# Designing a minibinder against a hemerythrin-like protein

The target was a hemerythrin-like domain-containing protein from Chitinophagaceae.

Target sequence: MKPQTPIKRHPAIVSFSKDHHFGLLLVWKIRQGLQNAIQADRISHYVLYFFKEDLEKHFKDEEQLLFSKLPAGDPLRKQAEADHQTIYKLIAAIEKAKTDTRLLSQLADALEQHIRFEERELFNHLQNNFSSEDLEITAGRYPTRSETLEEKWKDTFWVIKK

Starting binder sequence: GLVEALRRLAAEIERVIPSVPPSRDPEVQRKLEQLQTDAGLLRVLAELAKVEPSEAYDHSVERIRGRLRRYKRWFRRFFQ

Structure prediction before any mutation:
Amino acid sequence: MKPQTPIKRHPAIVSFSKDHHFGLLLVWKIRQGLQNAIQADRISHYVLYFFKEDLEKHFKDEEQLLFSKLPAGDPLRKQAEADHQTIYKLIAAIEKAKTDTRLLSQLADALEQHIRFEERELFNHLQNNFSSEDLEITAGRYPTRSETLEEKWKDTFWVIKK
Amino acid sequence: GLVEALRRLAAEIERVIPSVPPSRDPEVQRKLEQLQTDAGLLRVLAELAKVEPSEAYDHSVERIRGRLRRYKRWFRRFFQ
Repeated sequence: MKPQTPIKRHPAIVSFSKDHHFGLLLVWKIRQGLQNAIQADRISHYVLYFFKEDLEKHFKDEEQLLFSKLPAGDPLRKQAEADHQTIYKLIAAIEKAKTDTRLLSQLADALEQHIRFEERELFNHLQNNFSSEDLEITAGRYPTRSETLEEKWKDTFWVIKK
Repeated sequence: GLVEALRRLAAEIERVIPSVPPSRDPEVQRKLEQLQTDAGLLRVLAELAKVEPSEAYDHSVERIRGRLRRYKRWFRRFFQ
């Protein structure tokens, strides 16, 4: 039997899984920009904006609310933390070198691989380890921040203009 | 299935875009650009879902379908 149905998410982590839409959207936008030879600093400015306004909080919430539920020695926790550190370092490098297309490609790859790892492996692992008290993990997570963020950005380099 | 749902919504958006009358209005242009973005993402997600389905993609479908419904209604009023 081949899996054709979506992986079901525990209520405690549904909001984190929903955020991954915007992370994958960032990956797609970076790749559209690179494929269409958009000036790299335009892509980098958006990446830095999105990180500051959305992705950084998503990562910090995962570290504080999800990863902390696993023992420090847990191999999947260690991998998730290492992925976040890799992405933080790439963001810092992009800030210093906004015209470097290789850094942008590396970020897109690292972010996509990290999101897939979380959805396929880490979140399933977390769900197997949740108690009934862990249902409050997502308490206080809200707002529709990424939709507003998208509407404020004017340089839509990822769409075809003709 | 999920792959079909992603592709069907992308195709629907791709049909809506050319049906919108030409306009230089900034809000019309912004909404059309958002719809192009939505369709592009849905097709990428469909390819990912063939390999690894995720509940996150169902949420993407819900979010984008809602936006399409609102934009279609807005376009009808604007071009009335």

Every structure and effect described here came from comparing computer predictions, and none was measured.

## 1. L2I + E52L + E55D + R63L

With L2I + E52L + E55D + R63L, the design was expected to be a much weaker binder than the starting sequence. Binder E52, in the loop between helices 2 and 3, had formed a salt bridge with target R116. Leucine could not, and it settled against target H21, L24 and E119 as the binder moved. In helix 3, D55 lost the backbone hydrogen bond to target I7, and L63 lost the salt bridge to target E147. Position 2 stayed clear of the target. The lost polar contacts probably mattered, but no one mutation could be blamed.

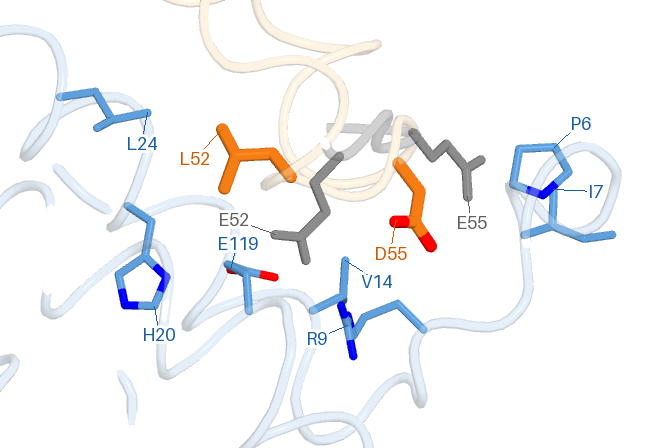
E52L and E55D near target I7, R9, V14, L24 and E119, with the old binder overlaid on the new pose, old side chains in gray, new ones in orange and target residues in blue. Only one of the repeated predictions is pictured each time, with dashes for its possible hydrogen bonds; the description keeps to bonds found in a majority of the models.

## 2. L41F

L41F alone was expected to make a stronger binder, and this design became the parent. In helix 2, the leucine had reached only target L25, whereas phenylalanine lay against target H21, L24, L25 and W28. A broad, flat ring suits a patch of leucines and aromatic side chains, and the gain probably came from covering more of that surface.

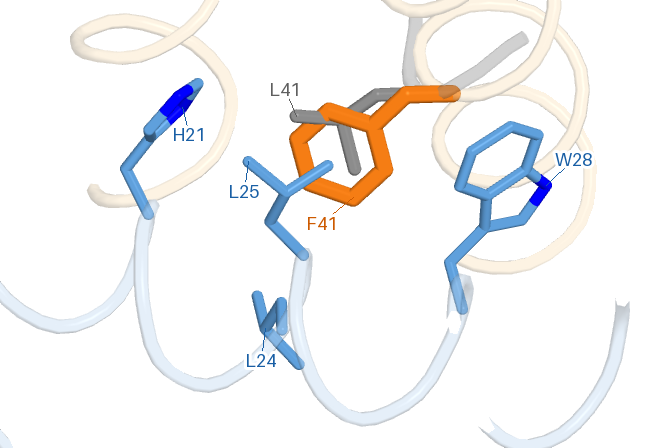
L41F with target H21, L24, L25 and W28.

## 3. E52K + Y71Q

The prediction for E52K + Y71Q was a far weaker binder. In the parent, binder E52 paired with both target R116 and R120. Lysine reversed the charge and only grazed these arginines. In helix 3, Y71Q removed no more than a faint contact with target E151, so the charge reversal was the likelier cause.

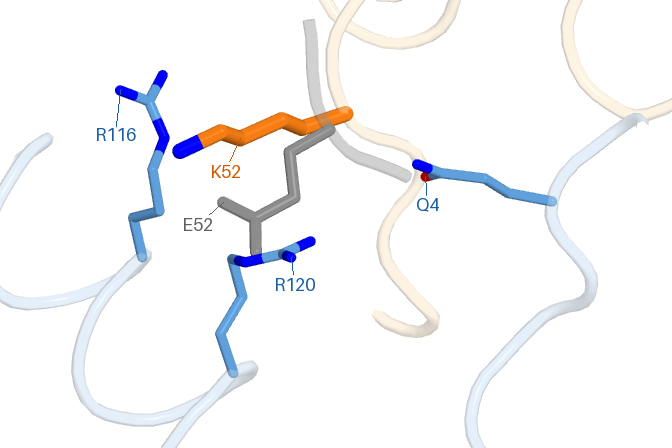
E52K with target Q4, R116 and R120.

## 4. R63H

R63H was expected to leave binding strength about unchanged, and the parent was kept. Histidine still rested against target H21 and F22 but gave up the salt bridge to target E147. Either that bridge contributed little, or placing a ring beside two target rings made up for it.

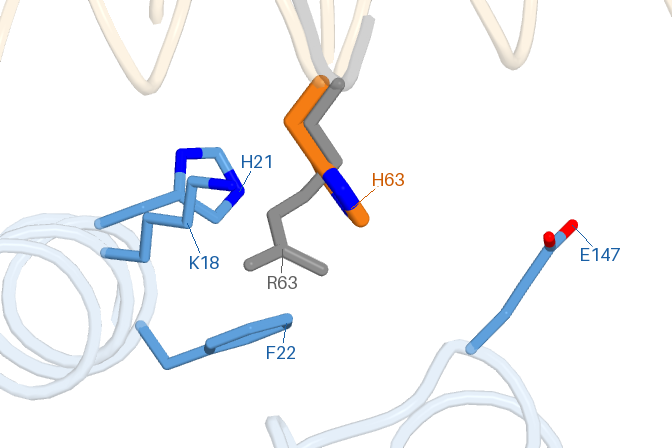
R63H with target K18, H21, F22 and E147.

## 5. E4L + E33R + V44Y + L45H

A weaker binder was expected from E4L + E33R + V44Y + L45H. Binder E33, in helix 2, had held a loop near the target's C terminus through a hydrogen bond to T156, contact with V159 and a salt bridge to K161. Arginine kept only faint contacts there. Further along helix 2, Y44 gained a hydrogen bond to target R31 and H45 met target L24, but binder F41 lost target W28. Position 4 made no lasting contact. The new interactions apparently did not repay the losses.

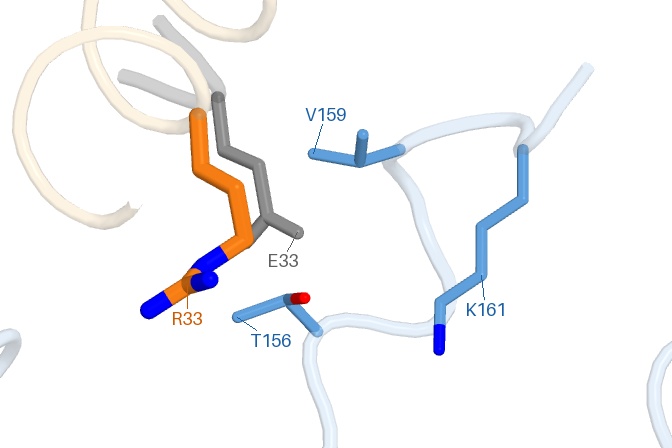
E33R with target T156, V159 and K161.

## 6. Q36I + P53L

Q36I + P53L gave a design expected to bind much more weakly than the parent. Locally, both mutations added something: I36 in helix 2 leaned on target V159, and the backbone of L53 hydrogen-bonded to target I7. Nearby, however, binder E52 lost its salt bridge to target R116, A56 left target E119, and Y57 left target L24. Proline restricts the backbone, so replacing it may have loosened the loop that positioned these residues.

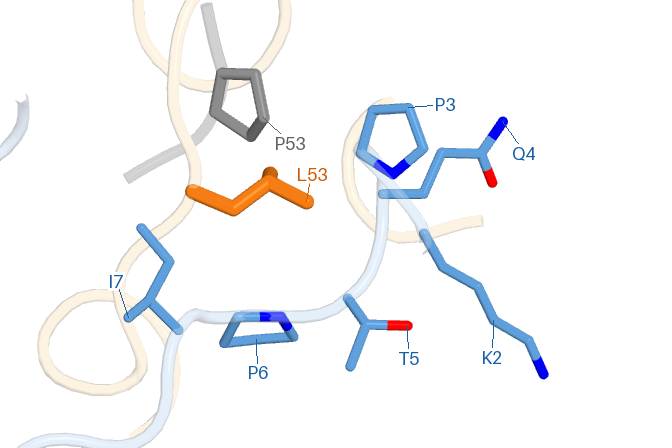
P53L with the target's N-terminal stretch from K2 to I7.

## 7. E4K + E52L

The design carrying E4K + E52L was expected to be a weaker binder. Position 4 again stayed away from the target. As in design 1, L52 left the target arginines for H21, L24 and E119, and the binder repositioned itself. Binder F41 lost target L24 and W28, and binder T37 also lost W28. A hydrophobic residue at 52 thus seemed to find new partners at the expense of existing ones.

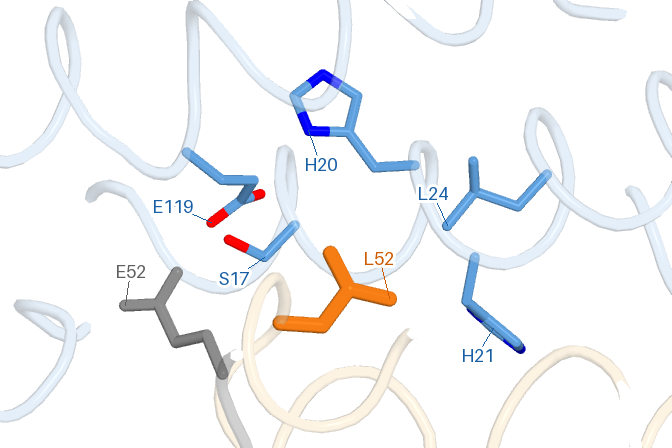
E52L near target H20, H21, L24 and E119, with the old binder overlaid on the new pose.

## 8. V44S + R63Y

V44S + R63Y was expected to yield a stronger binder, and both mutations were carried forward. The small serine in helix 2 still touched target W28. Y63 lay against target H21, F22 and E147, without the former salt bridge. Its large ring plausibly suited the two target rings, although histidine had brought no gain here and the serine's share could not be separated.

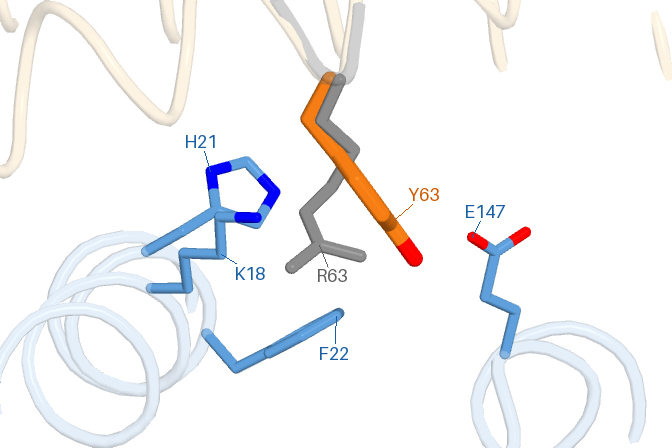
R63Y with target K18, H21, F22 and E147.

## 9. F41W + Y63Q

For F41W + Y63Q, the expectation was a much weaker binder than the new parent. Tryptophan kept target L24, L25 and W28 but no longer reached H21. Q63 hydrogen-bonded to target H21 and touched F22, while binder I64 lost H21 and A56 lost target E119. One hydrogen bond was probably a poor exchange for the close fit around H21, and the larger ring at 41 brought no new partner.

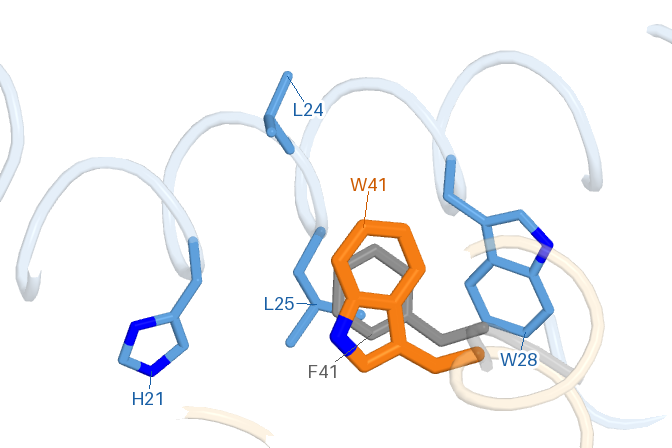
F41W with target H21, L24, L25 and W28.

## 10. G40L + F41Y + S54N + H59E

Together, G40L + F41Y + S54N + H59E were expected to make a weaker binder. L40 in helix 2 gained contact with target W28, and E59 in helix 3 traded a hydrogen bond to target S17 for a salt bridge to K18. N54 in the loop made only glancing contacts. Meanwhile Y41 lost target H21, and binder E33 and T37 lost their hydrogen bonds to target T156 and W158. Added bulk at 40 and 41 may have eased helix 2 away from that target loop.

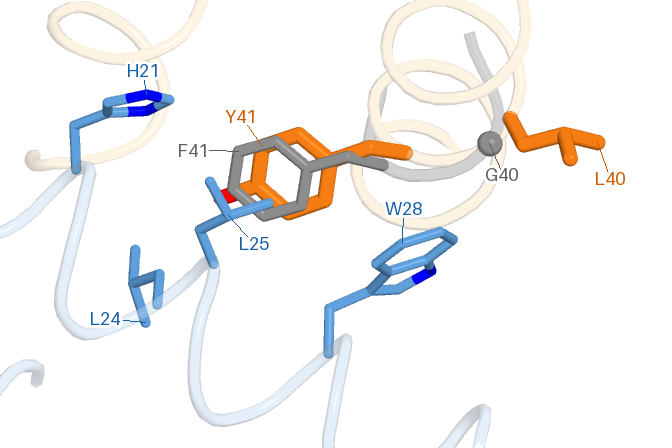
F41Y and G40L with target H21, L24, L25 and W28.

## 11. S54D + Y63E

S54D + Y63E was also expected to be a weaker binder. Each mutation put a negative charge beside another: binder D54 next to target E119, and binder E63 next to target E147. Position 63 also lost target F22. Repulsion and the missing ring were both plausible causes.

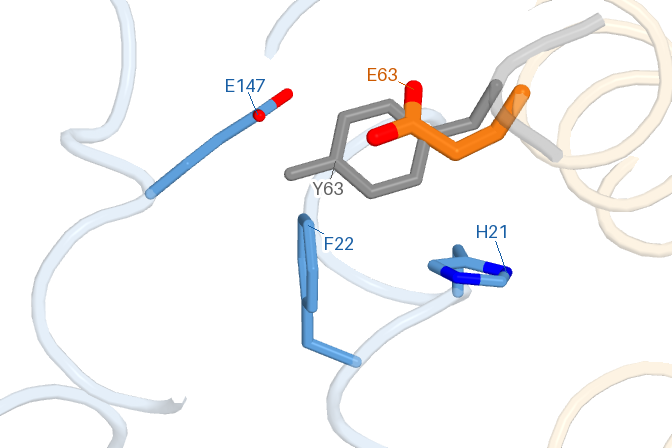
Y63E with target H21, F22 and E147.

## 12. L45V + S54W + E55Q + Y57W

Making L45V + S54W + E55Q + Y57W led to a design expected to bind more weakly. The shorter V45 no longer reached target L24, and neutral Q55 lost the salt bridge that glutamate had made with target R9. W54 rested on target E119, while W57 in helix 3 simply kept tyrosine's contact with target L24. Binder Y63 also lost target E147. The two large rings appeared to offer too little in return.

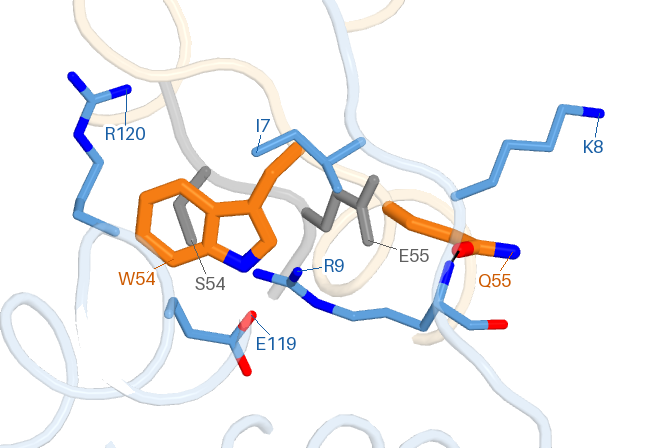
E55Q and S54W with target I7, K8, R9, E119 and R120.

## 13. Q34V + F41L + L48K + E52P

A far weaker binder was the prediction for Q34V + F41L + L48K + E52P. Returning to leucine at 41 gave up target H21 and L24, undoing the mutation that had helped in design 2. P52 lost the salt bridge to target R120, and V34 in helix 2 lost a marginal contact with target E150. K48, late in the same helix, formed a salt bridge with target E112, though it sat near the positive target R31. The losses at 41 and 52 probably dominated, masking the lysine's own effect.

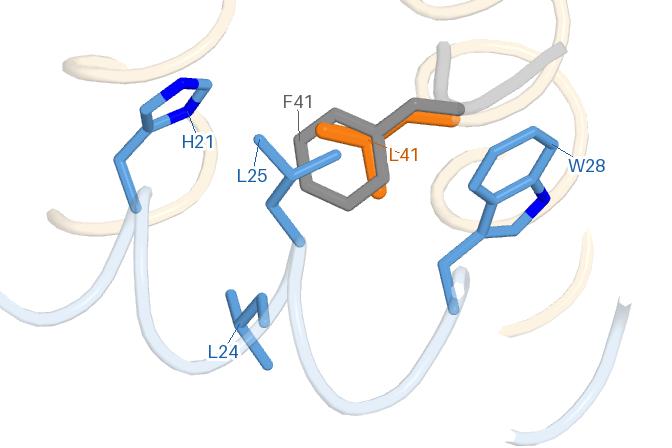
F41L with target H21, L24, L25 and W28.

## 14. E55L

On its own, E55L was expected to produce a much weaker binder. Without the salt bridge to target R9, residue 55 moved over to target E119 and the binder sat differently. New contacts formed, including binder H59 with target H20 and L24, but F41 lost target H21, A56 lost target E119 and Y57 lost target L24. In this parent, the glutamate seemed to help hold the start of helix 3 in place.

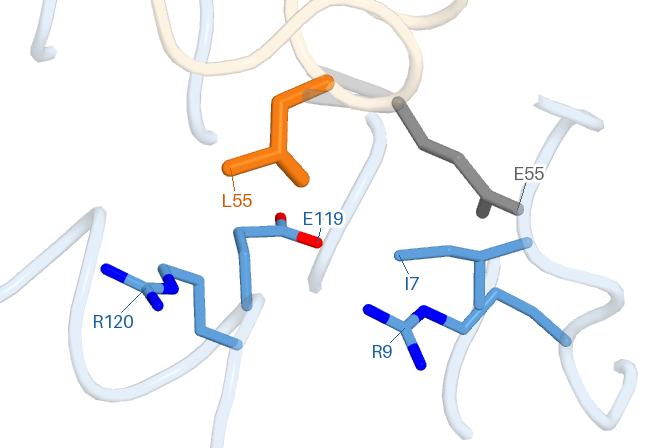
E55L with target I7, R9, E119 and R120.

## 15. E52R

The single mutation E52R left the design expected to bind far more weakly. The salt bridge to target R120 disappeared, and the new arginine lay against the like-charged target R116. The binder shifted, separating its F41 from target H21 and its E55 from target R9. This isolated change supported the inference from designs 1, 3, 7 and 13 that an acid at 52 helped anchor the binder.

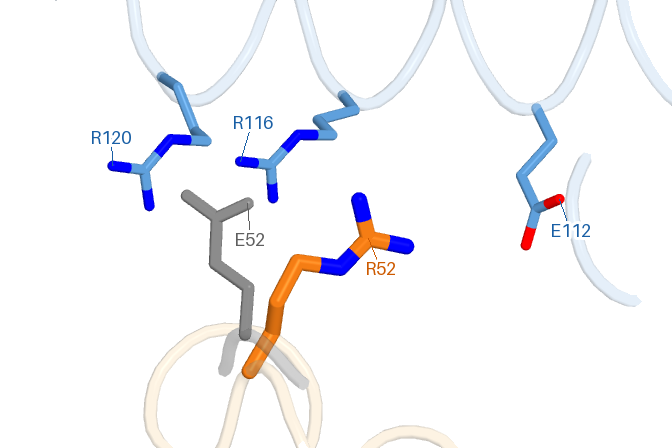
E52R with target E112, R116 and R120.

## 16. L48K + V51I + E55L + H59F

With L48K + V51I + E55L + H59F came a design expected to be a stronger binder, and all four mutations passed into the parent. F59 gave up histidine's hydrogen bond to target S17 but spread across V14, S17 and K18. K48 again paired with target E112 despite the nearby R31. I51, at the end of helix 2, had no lasting target contact, and binder S44 lost target W28.

Unlike in design 14, L55 stayed by the target's N-terminal loop, against I7 and R9. Perhaps F59 or K48 steadied the binder enough for leucine to fit there, though no design separated their roles. A mutation that had been costly alone could therefore belong to a favorable combination.

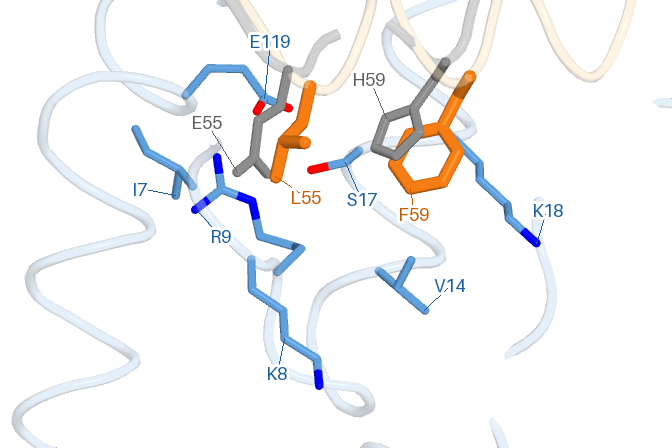
E55L and H59F with target I7, K8, R9, V14, S17, K18 and E119.

## 17. E33K + F41I + F59R + R67I

E33K + F41I + F59R + R67I was expected to be a much weaker binder, and the parent was retained. No reliable placement on the target emerged, so only the old contacts could be interpreted. The mutations removed the rings at 41 and 59, the acid that hydrogen-bonded to target T156, and the helix 3 arginine that bridged to target E147 and E150. Disturbing so many sites at once probably left too little to fix the binder's position.

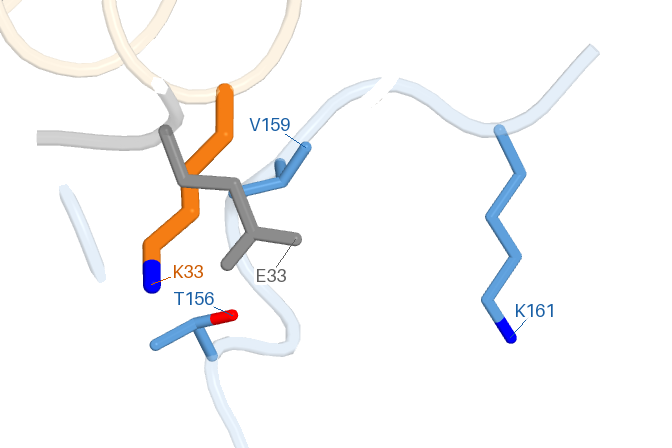
E33K with target T156, V159 and K161.

## What the predictions favored

Design 16 was the best overall, carrying L41F + V44S + L48K + V51I + E55L + H59F + R63Y. It was expected to be a much stronger binder than the starting sequence, and its interface was modelled with confidence.

Final binder sequence: GLVEALRRLAAEIERVIPSVPPSRDPEVQRKLEQLQTDAGFLRSLAEKAKIEPSLAYDFSVEYIRGRLRRYKRWFRRFFQ

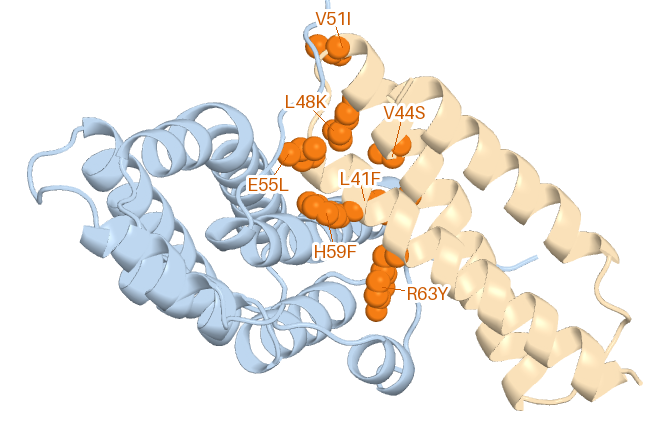
The whole final complex, with the target in pale blue, the binder in pale orange and side chains that differ from the start as orange spheres.

At the center, the predictions favored phenylalanine at binder position 41, covering target H21, L24, L25 and W28. It outperformed leucine directly, and tyrosine and tryptophan both missed H21 in the combinations tried. Binder Y63 against target H21 and F22, and F59 along target V14, S17 and K18, extended this aromatic surface, although each arrived with other mutations. Binder S60 and I64 also met target H21, and Y57 met target L24.

Around that center, the predictions favored complementary polar groups, most clearly a glutamate at binder 52 facing target R116 and R120. Binder E33 and T37 hydrogen-bonded to target T156 and W158. Positive binder residues met target acids: R30 with E151, K48 with E112, R67 with E147 and E150, and R70 with E147. Position 55 depended on context, with glutamate preferred until leucine came alongside K48, I51 and F59.

The predictions argued most firmly against replacing binder E52 or shrinking F41 to leucine. With less certainty, since these changes came in combinations, they also disfavored a positive charge at binder 33, acids at 54 and 63, and removal of the loop proline at 53.